# Antibody substitutions against an RNA-binding protein

The target is an RNA-binding protein from Pseudomonadota: MAELWIGNVADDVTDEEIKEFLIRYGFPAFDEIQRVPGAGSRPAVLLTFNNVEPHSLRSLEGRVHNLFWKNRTINVNVVPPREEE

The starting antibody Fv, numbered sequentially along each chain, is: VH: QVQLVESGGGVVRPGRSLRLSCAASGFTFSDYDMNWVRQAPGKGLEWVAYIRYTSSRIYYRDSVKGRFTISRDDSKNTLYLQMNSLRTEDTAVYYCARYFAIKRSPYFFGGGMGVWGLGTTVTVSS VL: DIVMTQSPLSLSVTPGEPASISCRSSQSLLDSKGDPYLDWYLQKPGHSPQLLIYLNKIRYSGVPDRFSGSGSGTEYTLKISRVEAEDVGVYYCMQIRRKSVTFGQGTKLEIK

Predicted starting complex, target first:
Amino acid sequence: MAELWIGNVADDVTDEEIKEFLIRYGFPAFDEIQRVPGAGSRPAVLLTFNNVEPHSLRSLEGRVHNLFWKNRTINVNVVPPREEE
Amino acid sequence: QVQLVESGGGVVRPGRSLRLSCAASGFTFSDYDMNWVRQAPGKGLEWVAYIRYTSSRIYYRDSVKGRFTISRDDSKNTLYLQMNSLRTEDTAVYYCARYFAIKRSPYFFGGGMGVWGLGTTVTVSS
Amino acid sequence: DIVMTQSPLSLSVTPGEPASISCRSSQSLLDSKGDPYLDWYLQKPGHSPQLLIYLNKIRYSGVPDRFSGSGSGTEYTLKISRVEAEDVGVYYCMQIRRKSVTFGQGTKLEIK
């Protein structure tokens, strides 16, 4: 299971637009999406990929991080899985 | 609207007990890990306790372990902190705080506190 | 417990100028994959804390690009490229590398 954070995605960008965009840049289709509204600006999304290892997404991160898309510069980061102590 | 509202604070003498509540609304409470964080007057933030969304994992700061009990009642959308054997150093504003995402892998504990309540004040004095 | 030490404990900044806040840990905050287990929070006057940066690199929702985290291992820095009036408050680092979570002591930022 892997997670991808995309910062600064406008609230009116649809789930399908996000999915199609990432597929165009070589990502697999995400399985779940959570909207994280900003405090009046810069909303984010958290995407879940059930059968994907985080390291597989890290090589793709650079293709879309800081890209200008849908009138905003988006920030894309793989969320590392947290290790149990 | 996502909201956390703490209650149950008050003024008590050392050695007494209080139970804090945190009422959650605007989200599916049972999907989220929760924390208690406190702040003594004029001081910094101090993490107190964590509970996983399944209640299967619970962690405490050392100074409260054995005295405080974190719990949740998902049917009431409420987080609790039972505080026994209170000491003057427990005097603080107590915040409940939510992890920013639902249903996390067992590798997660504490941190990522994206939603906070307004706090409830606990004063322990003679 | 991992001790978190912040410096400076307070600073005054002219609007539009940069600011840096340092956070040092008594143990490495890196996991086995090299990811830093450190969050940054801001508490504005009279408000509850708010998350700024998760894992020293991920800006939380609503946080502008002028905030960034840098550093690794035991030394971390929160950078504000151009301070604005709404940035006033107390900044905290917090380690999440161990289950006994700890904050730094806080850094108060004021406007000159």

All structures and binding effects described here are computed predictions, not experimental measurements.

## CDR-H3 and accompanying light-chain positions

The first mutant changes heavy-chain Ser105 to Leu and is dropped, with far worse predicted binding. This CDR-H3 serine only grazes target Met1, yet with leucine the antibody cannot be placed reliably on the target. So faint a contact does not explain the loss, which may reflect a change in loop shape.

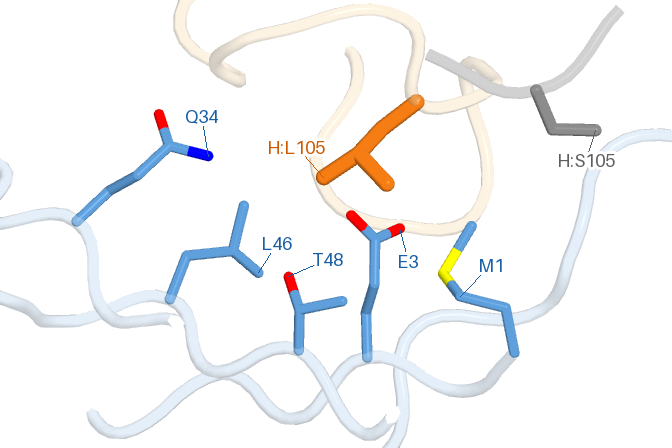
Heavy-chain Ser105 (gray) to Leu (orange), overlaid on the earlier pose, with target Met1, Glu3 and Gln34 in blue. Dashes in these pictures mark polar contacts in a single prediction; a bond that most other predictions lack is treated as absent in the text.

According to the prediction, heavy-chain Phe100 to His makes the antibody far worse at holding the target. Phenylalanine rests against Trp5 and Leu46 on the target's strands, whereas the mutant has no dependable binding mode. The smaller, more polar histidine ring probably suits this hydrophobic patch poorly.

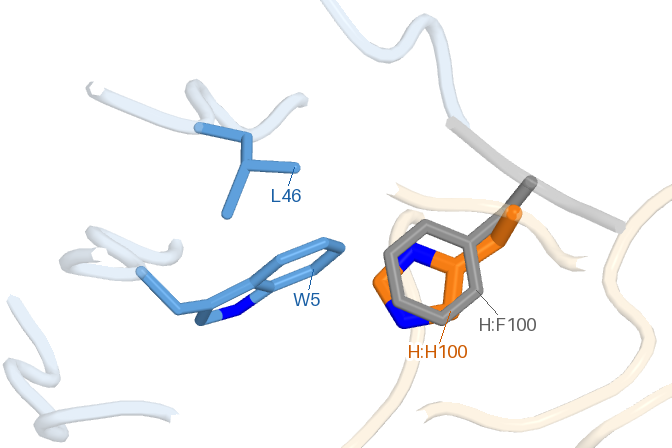
Heavy-chain Phe100 to His, with target Trp5 and Leu46.

For heavy-chain Ile102 to Arg, the expected result is a gain in affinity, and this mutant becomes the current lead. Isoleucine lies against target Gln34 and hydrogen-bonds to it through the backbone. Arginine exchanges these contacts for a salt bridge with target Glu32, suggesting that a long, positive side chain suits this site.

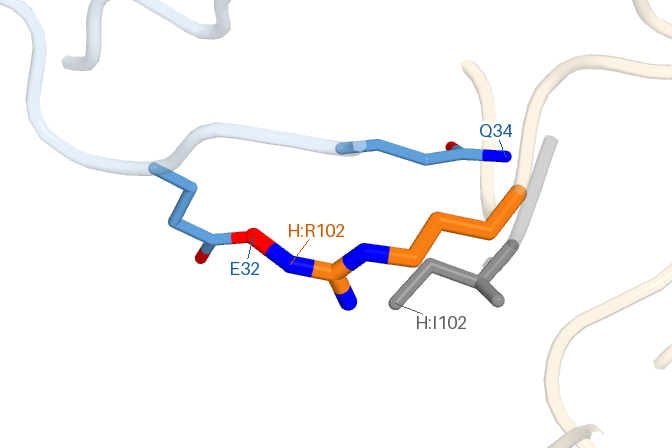
Heavy-chain Ile102 to Arg, with target Glu32 and Gln34.

The mutant combining heavy-chain Arg104 to Lys with light-chain Lys57 to Asn and Arg97 to Asn is set aside, as its computed binding is far weaker. In the current lead, heavy-chain Arg104 forms a salt bridge with target Glu3, light-chain Lys57 sits near the like charge of target Arg58, and light-chain Arg97 brushes target Arg82 and Glu83. The mutant gives no reliable complex, and the loss cannot be assigned to one substitution.

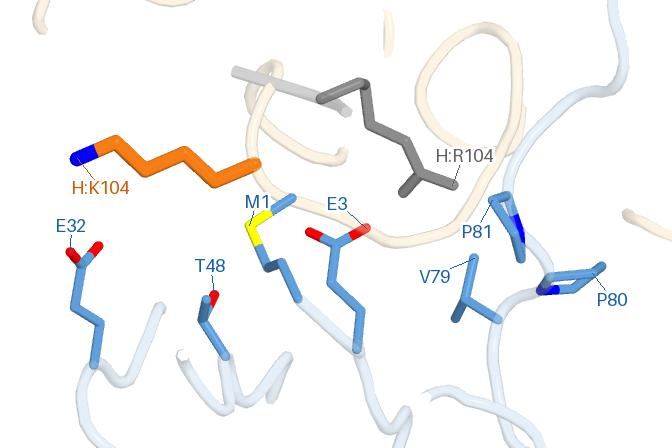
Heavy-chain Arg104 to Lys, overlaid on the earlier pose, with target Met1, Glu3 and Glu32.

## CDR-L2 and CDR-H3

Light-chain Tyr60 to Phe is predicted to improve the antibody's hold on the target, and it is carried forward. Both rings contact target Trp5 and Val36 from CDR-L2. The unchanged contacts do not explain the gain, although removing the hydroxyl may make the ring easier to bury against these nonpolar residues.

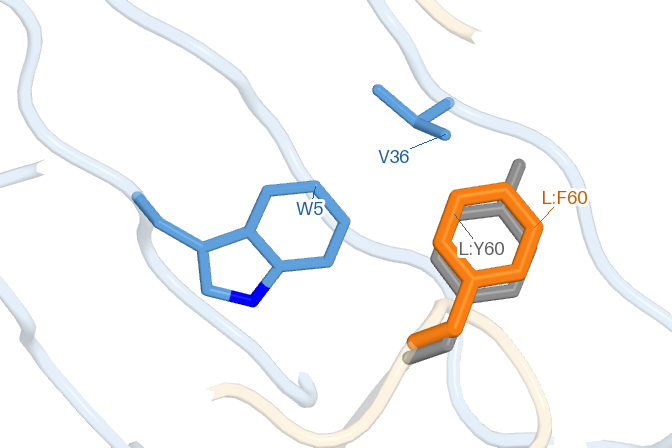
Light-chain Tyr60 to Phe, with target Trp5 and Val36.

Taken together, light-chain Leu55 to Phe, Lys57 to Gln and Ser61 to Thr point to a large loss in predicted affinity. Leu55 ordinarily meets target Pro80, while Ser61 hydrogen-bonds to the target backbone at Val36, Gly38, Arg42 and Ala44. The mutant's placement is uncertain. Crowding at either site could outweigh any relief from removing the charge near target Arg58.

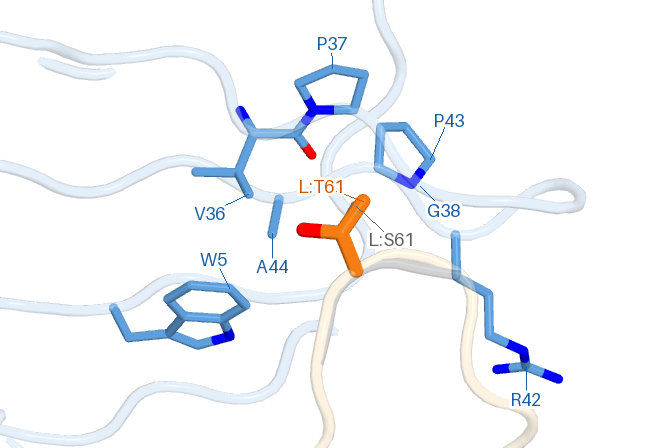
Light-chain Ser61 to Thr, overlaid on the earlier pose, with target Val36, Gly38, Arg42 and Ala44.

The mutant pairing heavy-chain Gly110 to Tyr with light-chain Ile58 to Trp is discarded, since it is modelled to bind far worse. The glycine has no consistent target contact, and the isoleucine fits against target Trp5 and Asn77. No convincing complex emerges with the two large rings, either of which might distort a loop or overfill the interface.

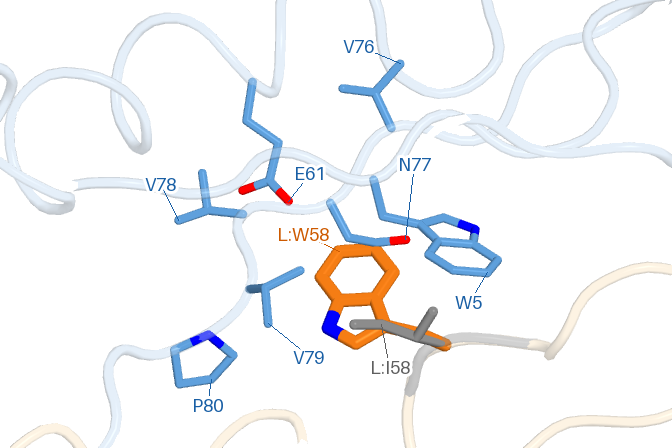
Light-chain Ile58 to Trp, overlaid on the earlier pose, with target Trp5, Asn77 and Val79.

In the prediction, heavy-chain Ser105 to Asp leaves the antibody much less able to hold the target. The serine makes no persistent target contact in the current lead, and the mutant has no well-defined pose, so contacts offer no explanation. Since both leucine and aspartate fare badly, serine may support the conformation of CDR-H3.

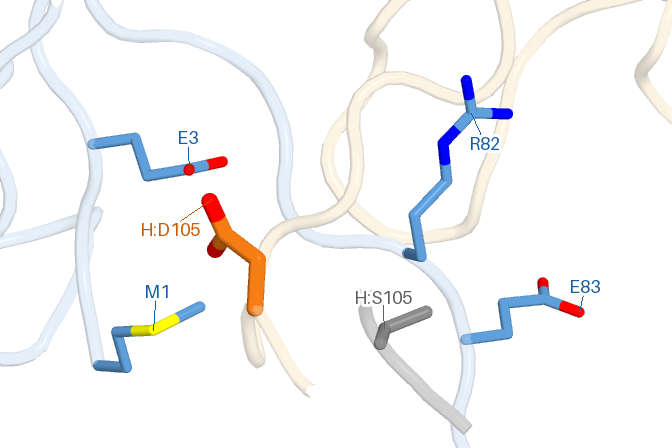
Heavy-chain Ser105 to Asp, overlaid on the earlier pose, with target Met1, Glu3, Arg82 and Glu83.

Heavy-chain Arg104 to Gly reads as a large loss in computed affinity. The arginine's earlier salt bridge with target Glu3 does not persist in the current lead, so no lost contact clearly accounts for the result. The mutant cannot be positioned with confidence, perhaps because glycine makes the loop too flexible.

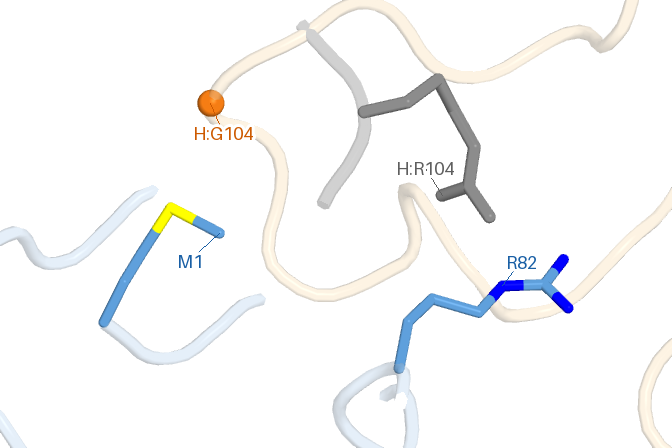
Heavy-chain Arg104 to Gly, overlaid on the earlier pose, with target Met1 and Arg82.

## Light-chain loops around target Pro80

The light-chain Asp35 to Ser mutant is dropped, with weaker predicted binding. Both CDR-L1 residues touch target Pro80, but only aspartate forms a salt bridge with Arg58 on a target helix, and losing that charge pair is the likely cost. Elsewhere, light-chain Tyr37 gains a hydrogen bond to the backbone of target Glu83, while light-chain Arg59 loses one to target Asn75.

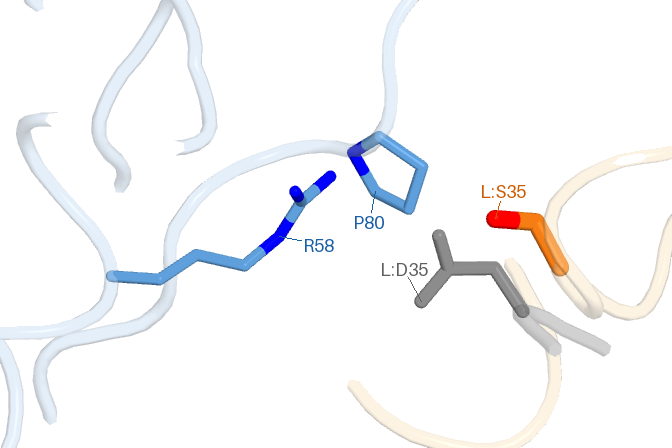
Light-chain Asp35 to Ser, with target Arg58 and Pro80.

Light-chain Leu55 to Phe together with Ser61 to Gln is predicted to weaken the antibody's hold greatly. Phe55 keeps the contact with target Pro80. Gln61 still touches target Val36 and bonds to the backbone at Pro37 and Gly38, but lacks serine's bonds to Val36, Arg42 and Ala44. Heavy-chain Tyr32 also loses its hydrogen bond to target Gln34. Glutamine may be too long for this site, although a penalty from Phe55 cannot be excluded.

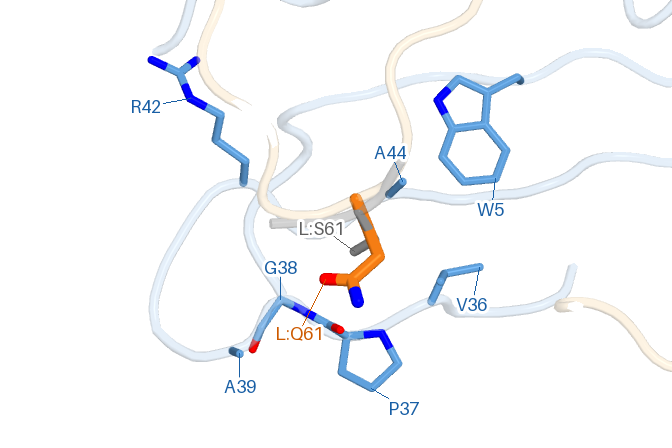
Light-chain Ser61 to Gln, with target Val36, Pro37, Gly38, Arg42 and Ala44.

For light-chain Tyr37 to Glu with Arg97 to His, the expectation is a steep fall in affinity. Tyr37 lies against target Arg82 and hydrogen-bonds to the backbone of target Pro81, while Arg97, in CDR-L3, scarcely reaches target Glu83. The mutant yields no trustworthy pose. Loss of the aromatic surface is a plausible cause, but the two effects are not separated.

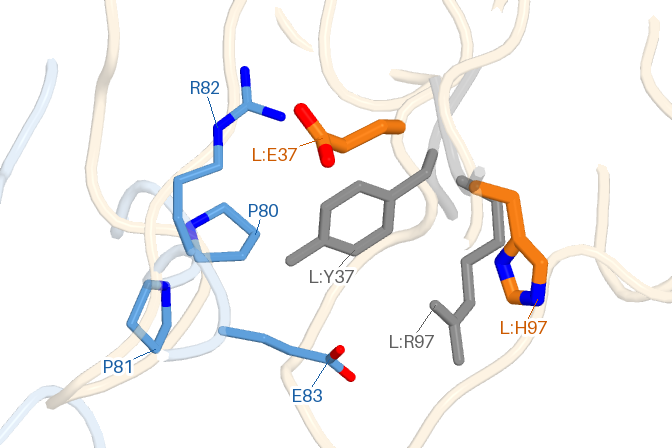
Light-chain Tyr37 to Glu and Arg97 to His, overlaid on the earlier pose, with target Pro80 through Glu83.

## Contacts with target Gln34 and Arg42

The mutant combining heavy-chain Arg102 to Lys with light-chain Arg59 to Gln is kept as the current lead, with better predicted binding. Lys102 gives up the salt bridge to target Glu32 for packing and a backbone hydrogen bond with target Gln34, which loses its bond to heavy-chain Tyr32. Gln59 hydrogen-bonds to target Arg42, where arginine bonded to target Asn75. Removing a positive charge near Arg42 may help, though neither substitution can be credited alone.

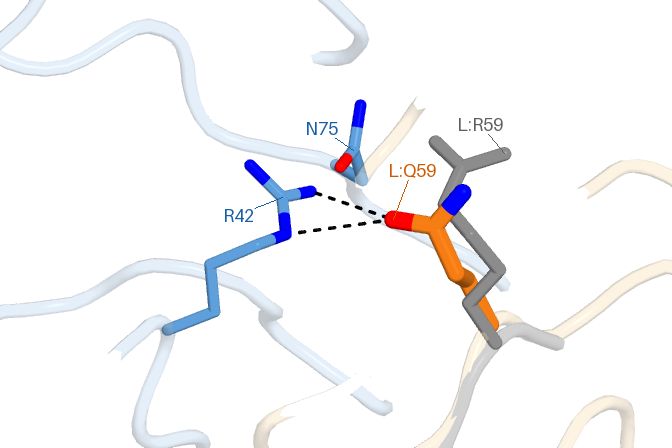
Light-chain Arg59 to Gln, with target Arg42 and Asn75.

According to the prediction, light-chain Gln59 to Trp makes the antibody worse at holding the target. Tryptophan forfeits the hydrogen bond to target Arg42 and only skims target Trp5, while light-chain Gly62 loses its backbone bond with target Ser41. New salt bridges from light-chain Arg97 and Lys99 to target Glu83 and Glu85, respectively, apparently do not compensate.

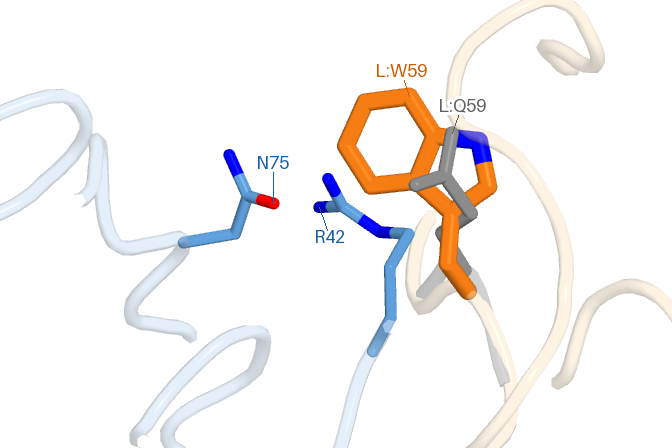
Light-chain Gln59 to Trp, with target Arg42 and Asn75.

## The target's strands and adjoining loops

Heavy-chain Ala101 to Leu, with light-chain Tyr37 to Trp and Lys57 to Phe, amounts to a predicted gain in affinity, and all three enter the current lead. Leu101 packs against target Leu46, which alanine hardly reaches. Trp37 trades a hydrogen bond to the backbone of target Pro81 for broader contact across Pro80, Pro81 and Arg82. Phe57 removes the like charge near target Arg58 and settles against target Asn77 and Pro80. Fuller nonpolar packing probably contributes, but the individual shares are unknown.

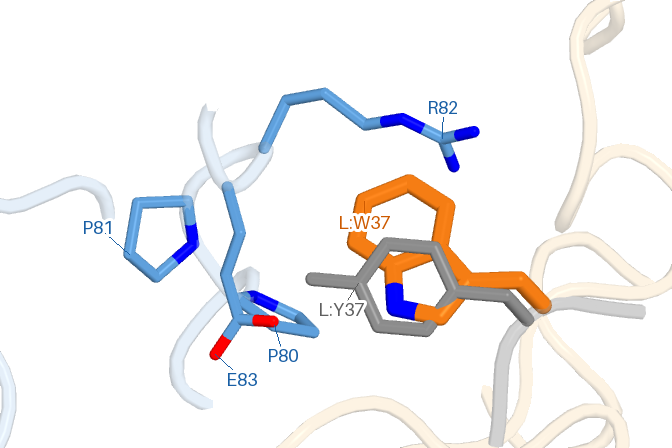
Light-chain Tyr37 to Trp, with target Pro80 through Glu83.

The mutant carrying heavy-chain Phe109 to Asp and light-chain Phe57 to His shows no real gain or loss in modelled binding, so the current lead stands. Asp109 retains the contact with target Arg82, while His57 leaves target Pro80 and only grazes Asn77. Among heavy-chain residues, Tyr32 gains a hydrogen bond to target Gln34, Leu101 reaches target Val79, Lys102 swaps packing against target Gln34 for a salt bridge with Glu32, and Tyr107 parts from target Arg82. These shifts may roughly cancel.

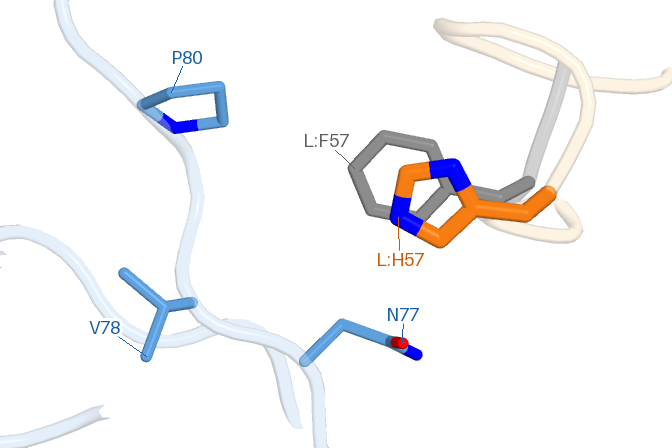
Light-chain Phe57 to His, with target Asn77, Val78 and Pro80.

Heavy-chain Phe108 to Leu with light-chain Ser61 to Phe is computed to leave a far weaker hold on the target. Leu108 preserves the contact with target Arg82. Phe61 lies against target Trp5 and Val36 but lacks serine's hydrogen bonds to the backbone of Val36 and Pro37. Light-chain Phe60 also loses contact with target Val36, and light-chain Gly62 its backbone bond with target Ser41. This suggests that the ring displaces its neighbours, although Leu108 may share responsibility.

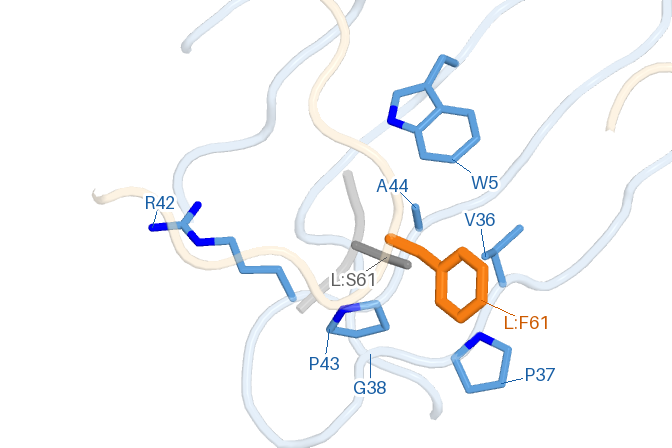
Light-chain Ser61 to Phe, with target Trp5, Val36, Pro37 and Pro43.

## The interface as a whole

The best design carries heavy-chain Leu101 and Lys102 with light-chain Trp37, Phe57, Gln59 and Phe60. It is predicted to bind far better than the starting antibody, and its interface is modelled with confidence.

Its sequence is: VH: QVQLVESGGGVVRPGRSLRLSCAASGFTFSDYDMNWVRQAPGKGLEWVAYIRYTSSRIYYRDSVKGRFTISRDDSKNTLYLQMNSLRTEDTAVYYCARYFLKKRSPYFFGGGMGVWGLGTTVTVSS VL: DIVMTQSPLSLSVTPGEPASISCRSSQSLLDSKGDPWLDWYLQKPGHSPQLLIYLNFIQFSGVPDRFSGSGSGTEYTLKISRVEAEDVGVYYCMQIRRKSVTFGQGTKLEIK

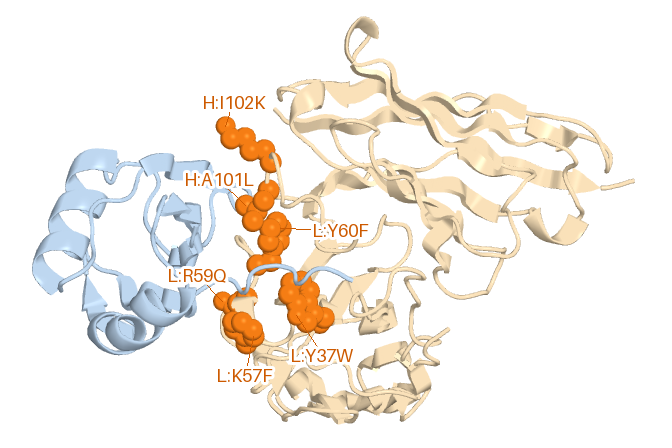
The final complex, with the target pale blue, the antibody pale orange and side chains that differ from the start as orange spheres.

The predictions favor nonpolar coverage of the target's strands, with heavy-chain Phe100 and Leu101 over target Trp5 and Leu46, and light-chain Ile58 and Phe60 over target Trp5, Val36 and Val79. Target Pro80 to Arg82 is best met by a largely aromatic surface, comprising light-chain Trp37, Leu55 and Phe57 and heavy-chain Tyr107 to Phe109. Several of these preferences rest on combined substitutions, and Phe57 and Phe109 can be replaced together at little predicted cost.

Among polar positions, the predictions favor an acid at light-chain 35 opposite target Arg58, a small hydrogen-bonding serine at light-chain 61 against the target backbone, and a long basic side chain at heavy-chain 102 near target Glu32 and Gln34. At light-chain 59, they prefer glutamine, which bonds to target Arg42, over tryptophan.

They argue against histidine at heavy-chain 100 and against combinations that enlarge light-chain 55, 58 or 61 or remove the ring at light-chain 37. They also favor leaving heavy-chain Arg104 and Ser105 intact, since even residues with little steady target contact can be costly to replace.